User: A loop tryptophan stands out at this site on the REase associating with pPIWI RE domain-containing protein from an unclassified Nostoc. What surrounds it, and how does this minibinder meet it?

Target: MCSPWTPPENTKEVFRVNHGAAMYIVRPGLAELWLFDELTKLGLQPELWPGDDAYDLRVEVAGKVLAIDVKDARSAKQLARRLNTDTIPSEPSWNDAYFVLPPWRDSQHYRHALQVNLKPNVPVLWANDLLTRIKGDIAK

Starting binder: MSEKEKEFYLRFVQHNSRKRGKELERGLRDYVASKETGSELAEDFRNDFIEQLENAIEIAIYAAKVFAAIKKSLQ

Predicted structure:
């Protein structure tokens, strides 16, 4: 059986640069590493790129498994169009699955453009909203 | 550079290259189809594809840095 892959300790140094600098140098892929670190700080054991990179993160919270696919896109309209047809793979298994948006994309304009173009029932959460929800679930 | 660090950086490059490749393939297909059907959205699809190329270029630059760093660590 493949064990979950996790970043080695020293990789955190590369990805702890402030988000502004990271976005200029290595923007693609940094969003899920940031979220991995945030989940780890909460005492969880997130799995990075599970099942041959089926989706970005898999983590158990309060008895339920979350699958997370992080989306960092400049255009909210482009993102909505993609998300309207995208699905998160069913393997490795999960109870709930979300497309998660990083906080550096969070603005009133972006939120509005996304909402107007996104079909109903597409499972999208902003990363900070997800983290707040998870903190609440842990505290219960 | 430890062996685990080399593995991580190579895995990061592989993951992001695969992700960008899927995006480019889909984006090109969508753009070409929009032109063939005379879609009013053809310009939107073109701009989307350009953004996907920019992301792929960023990963390619990072991959070169990773490969150079690993090569240097072995010399």
């Amino acid at each position: 059986m493949c064990s979950p892959w996790t970043p080695p300790e020293n990789t955190k140094e590369v990805f702890r640069v402030n988000h502004g600098a990271a976005m200029y140098i290595v923007r693609p892929g940094l969003a899920e590493l940031w979220l991995f670190d945030e989940l780890t700080k909460l005492g969880l054991q997130p799995e990075l790129w599970p099942g041959d990179d089926a989706y970005d993160l898999r983590v158990e919270v309060a008895g339920k498994v979350l699958a997370i696919d992080v989306k960092d896109a400049r255009s909210a309209k482009q993102l909505a169009r993609r998300l309207n047809t995208d699905t998160i793979p069913s393997e490795p298994s999960w109870n709930d699955a979300y497309f998660v948006l990083p906080p550096w994309r969070d603005s009133q304009h972006y939120r509005h453009a996304l909402q107007v173009n996104l079909k109903p029932n597409v499972p999208v959460l902003w990363a900070n909203d997800l983290l707040t929800r998870i903190k609440g679930d842990i505290a219960k | 550079m430890s062996e685990k660090e080399k593995e991580f950086y190579l895995r990061f490059v592989q993951h992001n290259s695969r992700k960008r490749g899927k995006e480019l393939e889909r984006g090109l297909r969508d753009y070409v189809a929009s032109k063939e059907t005379g879609s009013e959205l053809a310009e939107d699809f073109r701009n989307d594809f350009i953004e996907q190329l920019e992301n792929a270029i960023e990963i390619a630059i990072y991959a070169a840095k990773v490969f150079a760093a690993i090569k240097k660590s072995l010399q």

Expert: The target's W49 lies near hydrophobic L33 and acidic E32, D53 and D56, all facing binder helix 1. Helix 2 meets the target's P28 and basic R74, K77 and R81. All structures and binding effects here are predictions, not experimental findings.

User: What does a binder mutant do with F to M at position 8, D to Q at 44, E to Q at 51 and Q to H at 52?

Expert: It is a predicted loss, with no reliable pose. In the parent, the best design so far, F8 packs against target W5, P7, P8 and L33, while D44 pairs with target K77 and E51 meets R74. Removing the ring or the charges could be responsible.

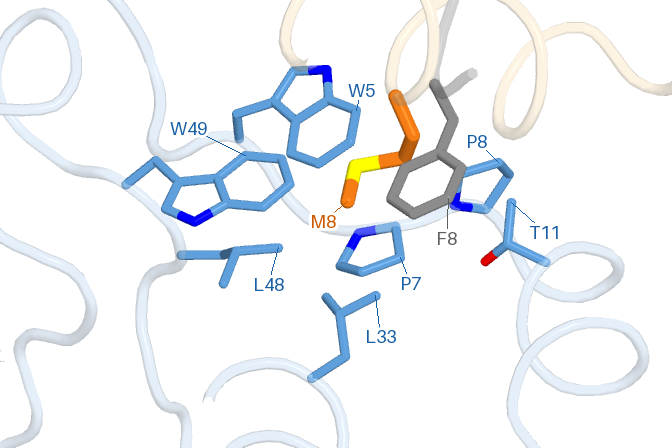
F to M at position 8 on the parent's pose near target W5, P8 and L33, with the old side chain gray, the new orange and target residues blue. Here and below, any dashes link polar atoms that lie close in one sampled model; only those that persist from model to model count as bonds in the text.

User: And F to L at position 12, with D to N at 48?

Expert: This comes out behind in the prediction, its placement uncertain. The parent's F12 covers target V26, G29, L33 and W49, a patch leucine may underfill. Asparagine also removes a charge beside target Q78.

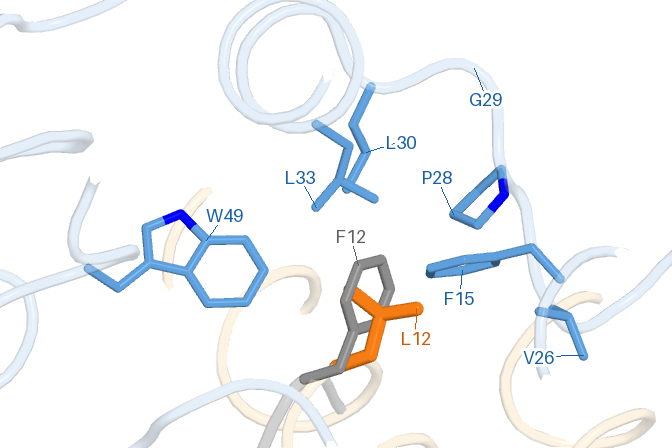
F to L at position 12, with target V26, L33 and W49.

User: F to H at position 8 and Y to L at 62?

Expert: The pair is computed to be unfavorable, and no dependable complex emerges. Histidine brings polarity to F8's hydrophobic contacts, and leucine replaces the helix 2 ring resting on target V26.

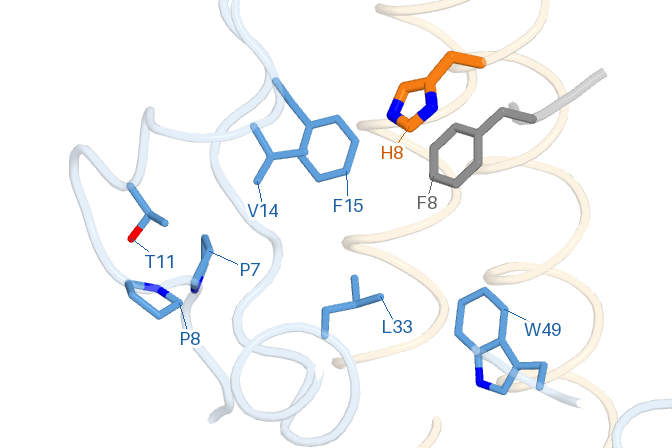
F to H at position 8, with target P7, P8 and L33.

User: How about R to M at position 11 and G to D at 27?

Expert: Another predicted loss, without a clear pose. Binder R11 lies against target W49, hydrogen-bonds to its backbone and pairs with D53; methionine could keep only the packing. G27 merely grazes target R82.

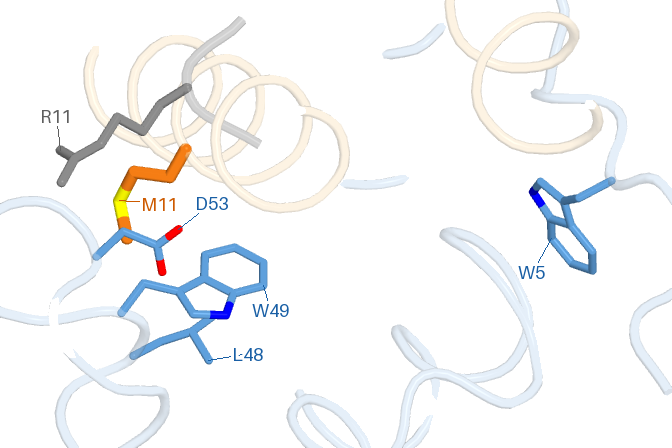
R to M at position 11, with target W49 and D53.

User: F to V at position 8, plus Y to D at 9?

Expert: The mutant falls behind in the prediction and cannot be placed reliably. Valine shrinks F8's packing surface, and aspartate puts charge where Y9 brushes target V14. Both also tend to weaken helices.

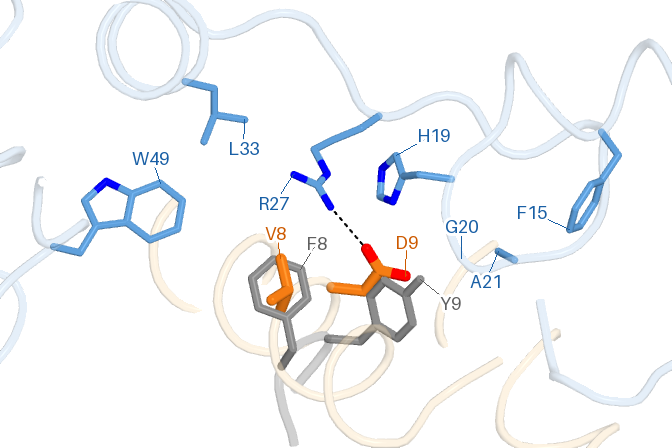
F to V at position 8 and Y to D at 9, with target F15, L33 and W49.

User: R to N at position 20 and F to E at 45?

Expert: These are computed to be unfavorable, leaving the pose unresolved. Binder R20 hardly reaches target P28, while F45 packs against target R81. Glutamate might pair with that arginine, but sacrifices the ring's broad surface.

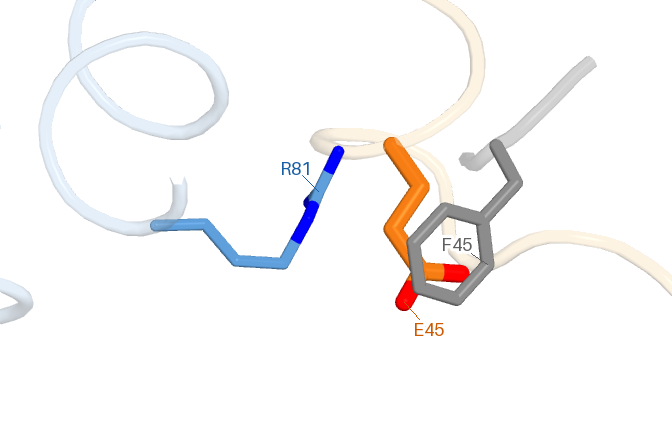
F to E at position 45 on the parent's pose, beside target R81.

User: What of G to A at position 27 and Q to T at 52?

Expert: The result is a predicted loss, with no trustworthy pose. Both original residues only skim target R82, so the contacts offer little explanation.

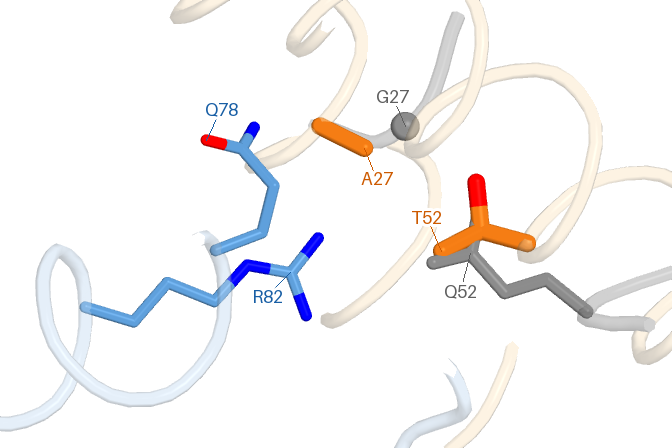
G to A at position 27 and Q to T at 52, with target Q78 and R82.

User: I to L at position 59 with Y to R at 62?

Expert: It comes out behind in the prediction, with no settled arrangement. Binder I59 and Y62 cover target P28 and V26, a nonpolar stretch that may resist a new shape or charge.

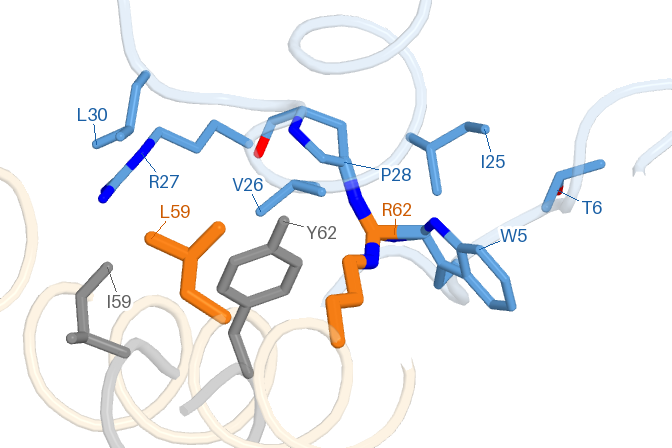
I to L at position 59 and Y to R at 62, with target V26 and P28.

User: E to A at position 51, E to Y at 54, E to D at 58 and K to I at 65?

Expert: The set is computed to be unfavorable, and its docking is uncertain. The parent's E51 and E54 engage target R74, and E58 pairs with R27. Removing or shortening these helix 2 acids plausibly weakens that pairing. K65 has no stable contact.

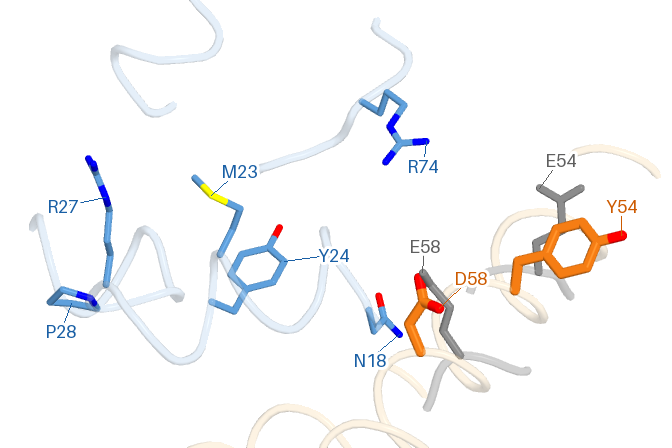
E to Y at position 54 and E to D at 58, with target R27 and R74.

User: N to K at position 16 and E to Q at 25?

Expert: The prediction is essentially unchanged, so the parent stays. Binder N16 hydrogen-bonds to target G29's backbone, whereas lysine only grazes that area; position 25 makes no steady contact. Binder K19 trades target E32 for D69, and such shifts may cancel out.

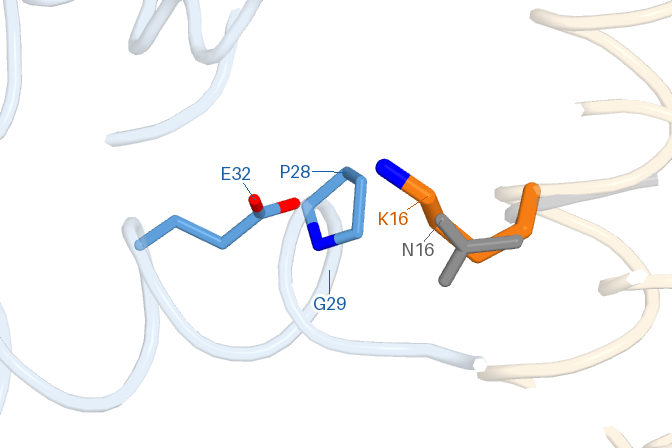
N to K at position 16, with target P28, G29 and E32.

User: E to D at position 5, R to S at 26, D to M at 48 and E to L at 58?

Expert: A predicted loss follows, with no convincing pose. Serine is probably too short for binder R26's bonds to target T85 and D86, and leucine cannot keep E58's salt bridge to target R27. The lighter contacts of E5 and D48 are at stake too.

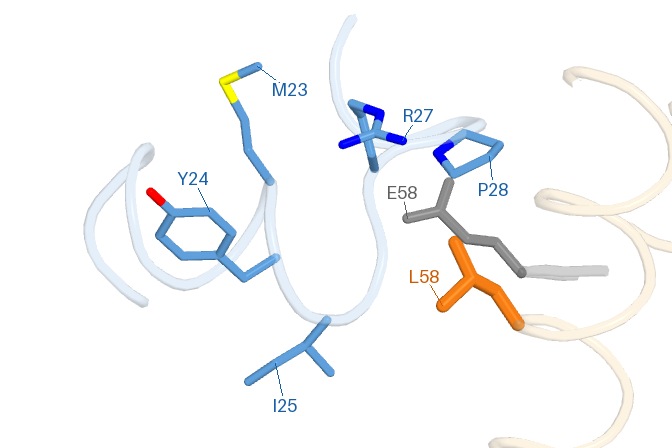
E to L at position 58 on the parent's pose, near target R27 and P28.

User: N to Q at position 16 and R to I at 18?

Expert: This is a large predicted gain, and becomes the parent. The longer glutamine hydrogen-bonds to target E32 instead of G29's backbone. Isoleucine gives up R18's salt bridge with target D53, while binder E23 gains one with target R82. Glutamine's reach may be the benefit, though neither mutation appears alone.

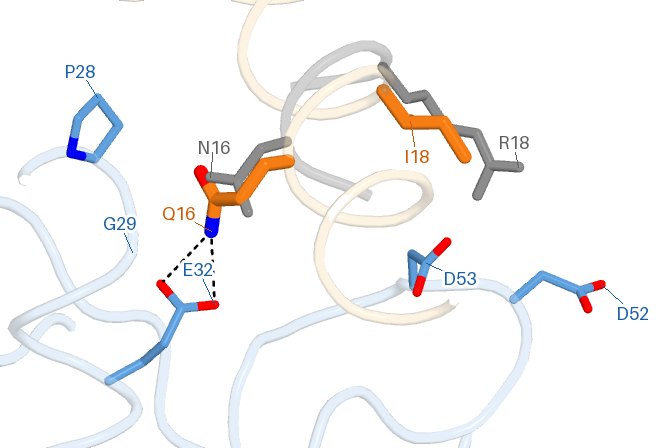
N to Q at position 16 and R to I at 18, with target E32 and D53.

User: Q to R at position 14 and Q to M at 52?

Expert: The mutant comes out ahead in the prediction, and both mutations carry forward. Binder Q14 has no steady partner, but arginine bridges to target D52 and D53, plausibly suiting that acidic loop. Methionine, like the glutamine before it, packs against target R82, although binder E23's bridge there disappears.

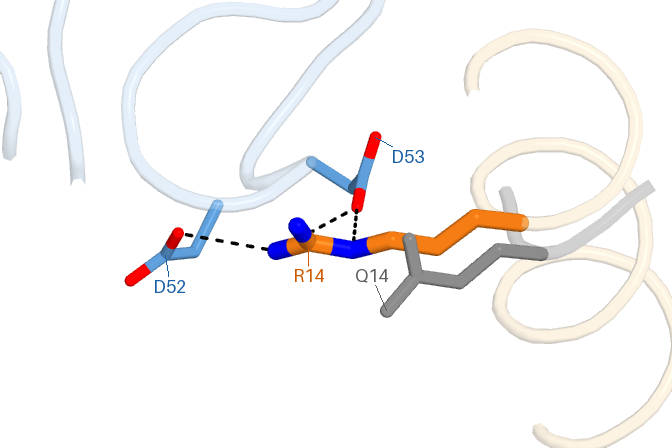
Q to R at position 14, with target D52 and D53.

User: R to K at position 14, H to M at 15, F to Y at 45 and M to I at 52?

Expert: Together they are computed to be strongly unfavorable. Lysine keeps target D53 but loses D52. Methionine preserves packing on target W49 yet drops H15's hydrogen bonds to E32, D53 and D56. Tyrosine still meets target R81, while isoleucine leaves R82. The thinner polar network is a likely cause.

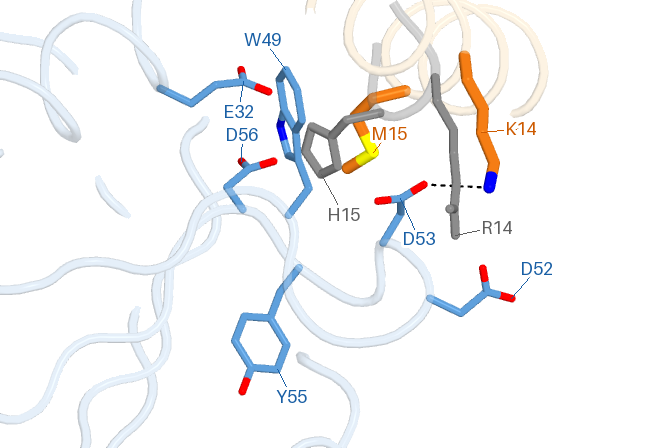
R to K at position 14 and H to M at 15, with target E32, W49, D53 and D56.

User: Y to K at position 9, I to R at 18, K to I at 35 and L to E at 41?

Expert: They bring a predicted gain and form the new parent. Restored R18 adds salt bridges with target D52 and D53 to isoleucine's simple packing. In the binder's loop, E41 pairs with target K77, which leucine only brushes. Position 9 loses its packing on target V14 and M23, and 35 stays clear. The added charge pairs may outweigh that cost.

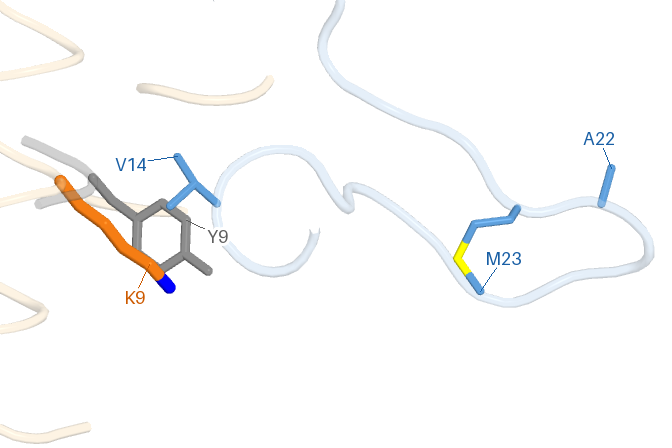
Y to K at position 9, with target V14, A22 and M23.

User: Q to L at position 16 and R to N at 18?

Expert: The mutant lands far behind in the prediction. Leucine exchanges the hydrogen bond to target E32 for packing on V26 and P28, and asparagine scarcely reaches target D53. Binder H15 also loses D53, suggesting that the acidic patch is left underserved.

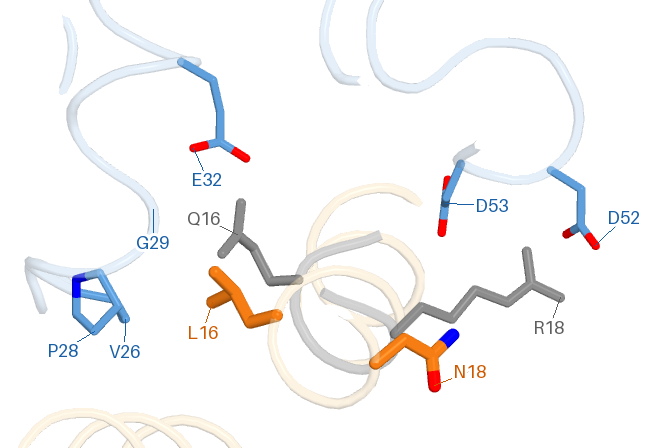
Q to L at position 16 and R to N at 18, with target P28, E32 and D53.

User: Q to T at position 16, D to M at 44, E to R at 51 and E to N at 58?

Expert: The predicted loss is large, and no firm pose remains. Threonine may fall short of target E32, and arginine puts positive charge where E51 meets target R74 and R105. Asparagine shortens the side chain lying on target R27 and P28. D44's contacts are faint in this parent.

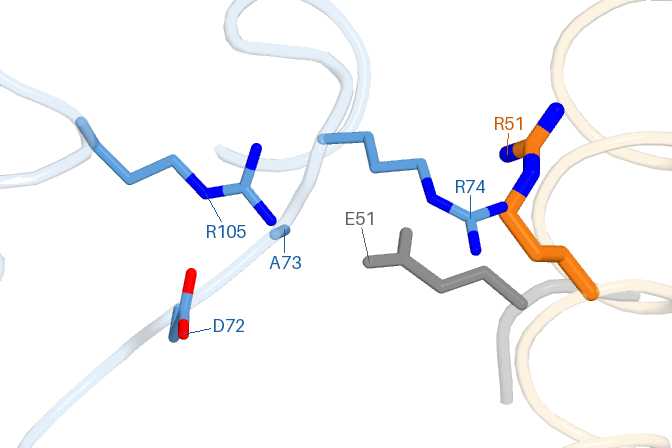
E to R at position 51 on the parent's pose, near target R74 and R105.

User: Which design is best overall, and what does this target want?

Expert: The best carries K9, R14, Q16, I35, E41 and M52, with R18 restored. It comes out far ahead of the start in the prediction, with a confidently modelled interface.

Final binder: MSEKEKEFKLRFVRHQSRKRGKELERGLRDYVASIETGSEEAEDFRNDFIEMLENAIEIAIYAAKVFAAIKKSLQ

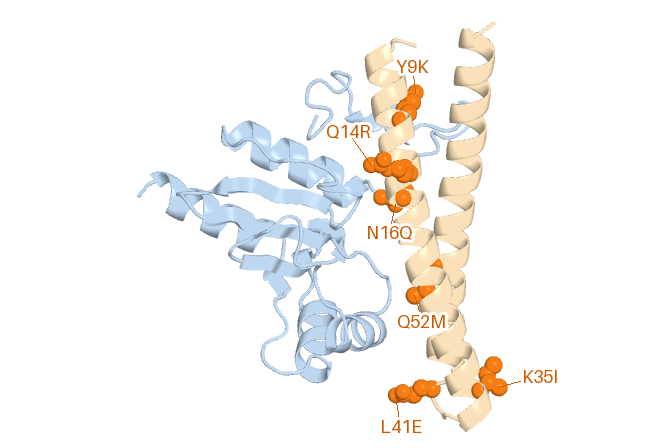
The final complex, target pale blue and binder pale orange, with side chains that differ from the start as orange spheres.

The predictions favor aromatic F8 and F12 on helix 1, covering target L33 and W49, with binder R11 against the tryptophan. The target's acidic E32, D52, D53 and D56 suit hydrogen-bond donors and positive charges: binder R14, H15, Q16, R18 and K19. Binder R26 reaches target T85 and D86.

The target's basic K77, R74 and R105 suit glutamates at binder positions 41, 51 and 54. Binder F45 and M52 supply packing against target R81 and R82, while E58, I59 and Y62 cover target V26 to P28.

Since the mutations come in groups, these preferences are inferences. The predictions argue against replacing the interface phenylalanines, stripping hydrogen bonds from positions 15 and 16, or removing or reversing the negative charges facing the target's arginines.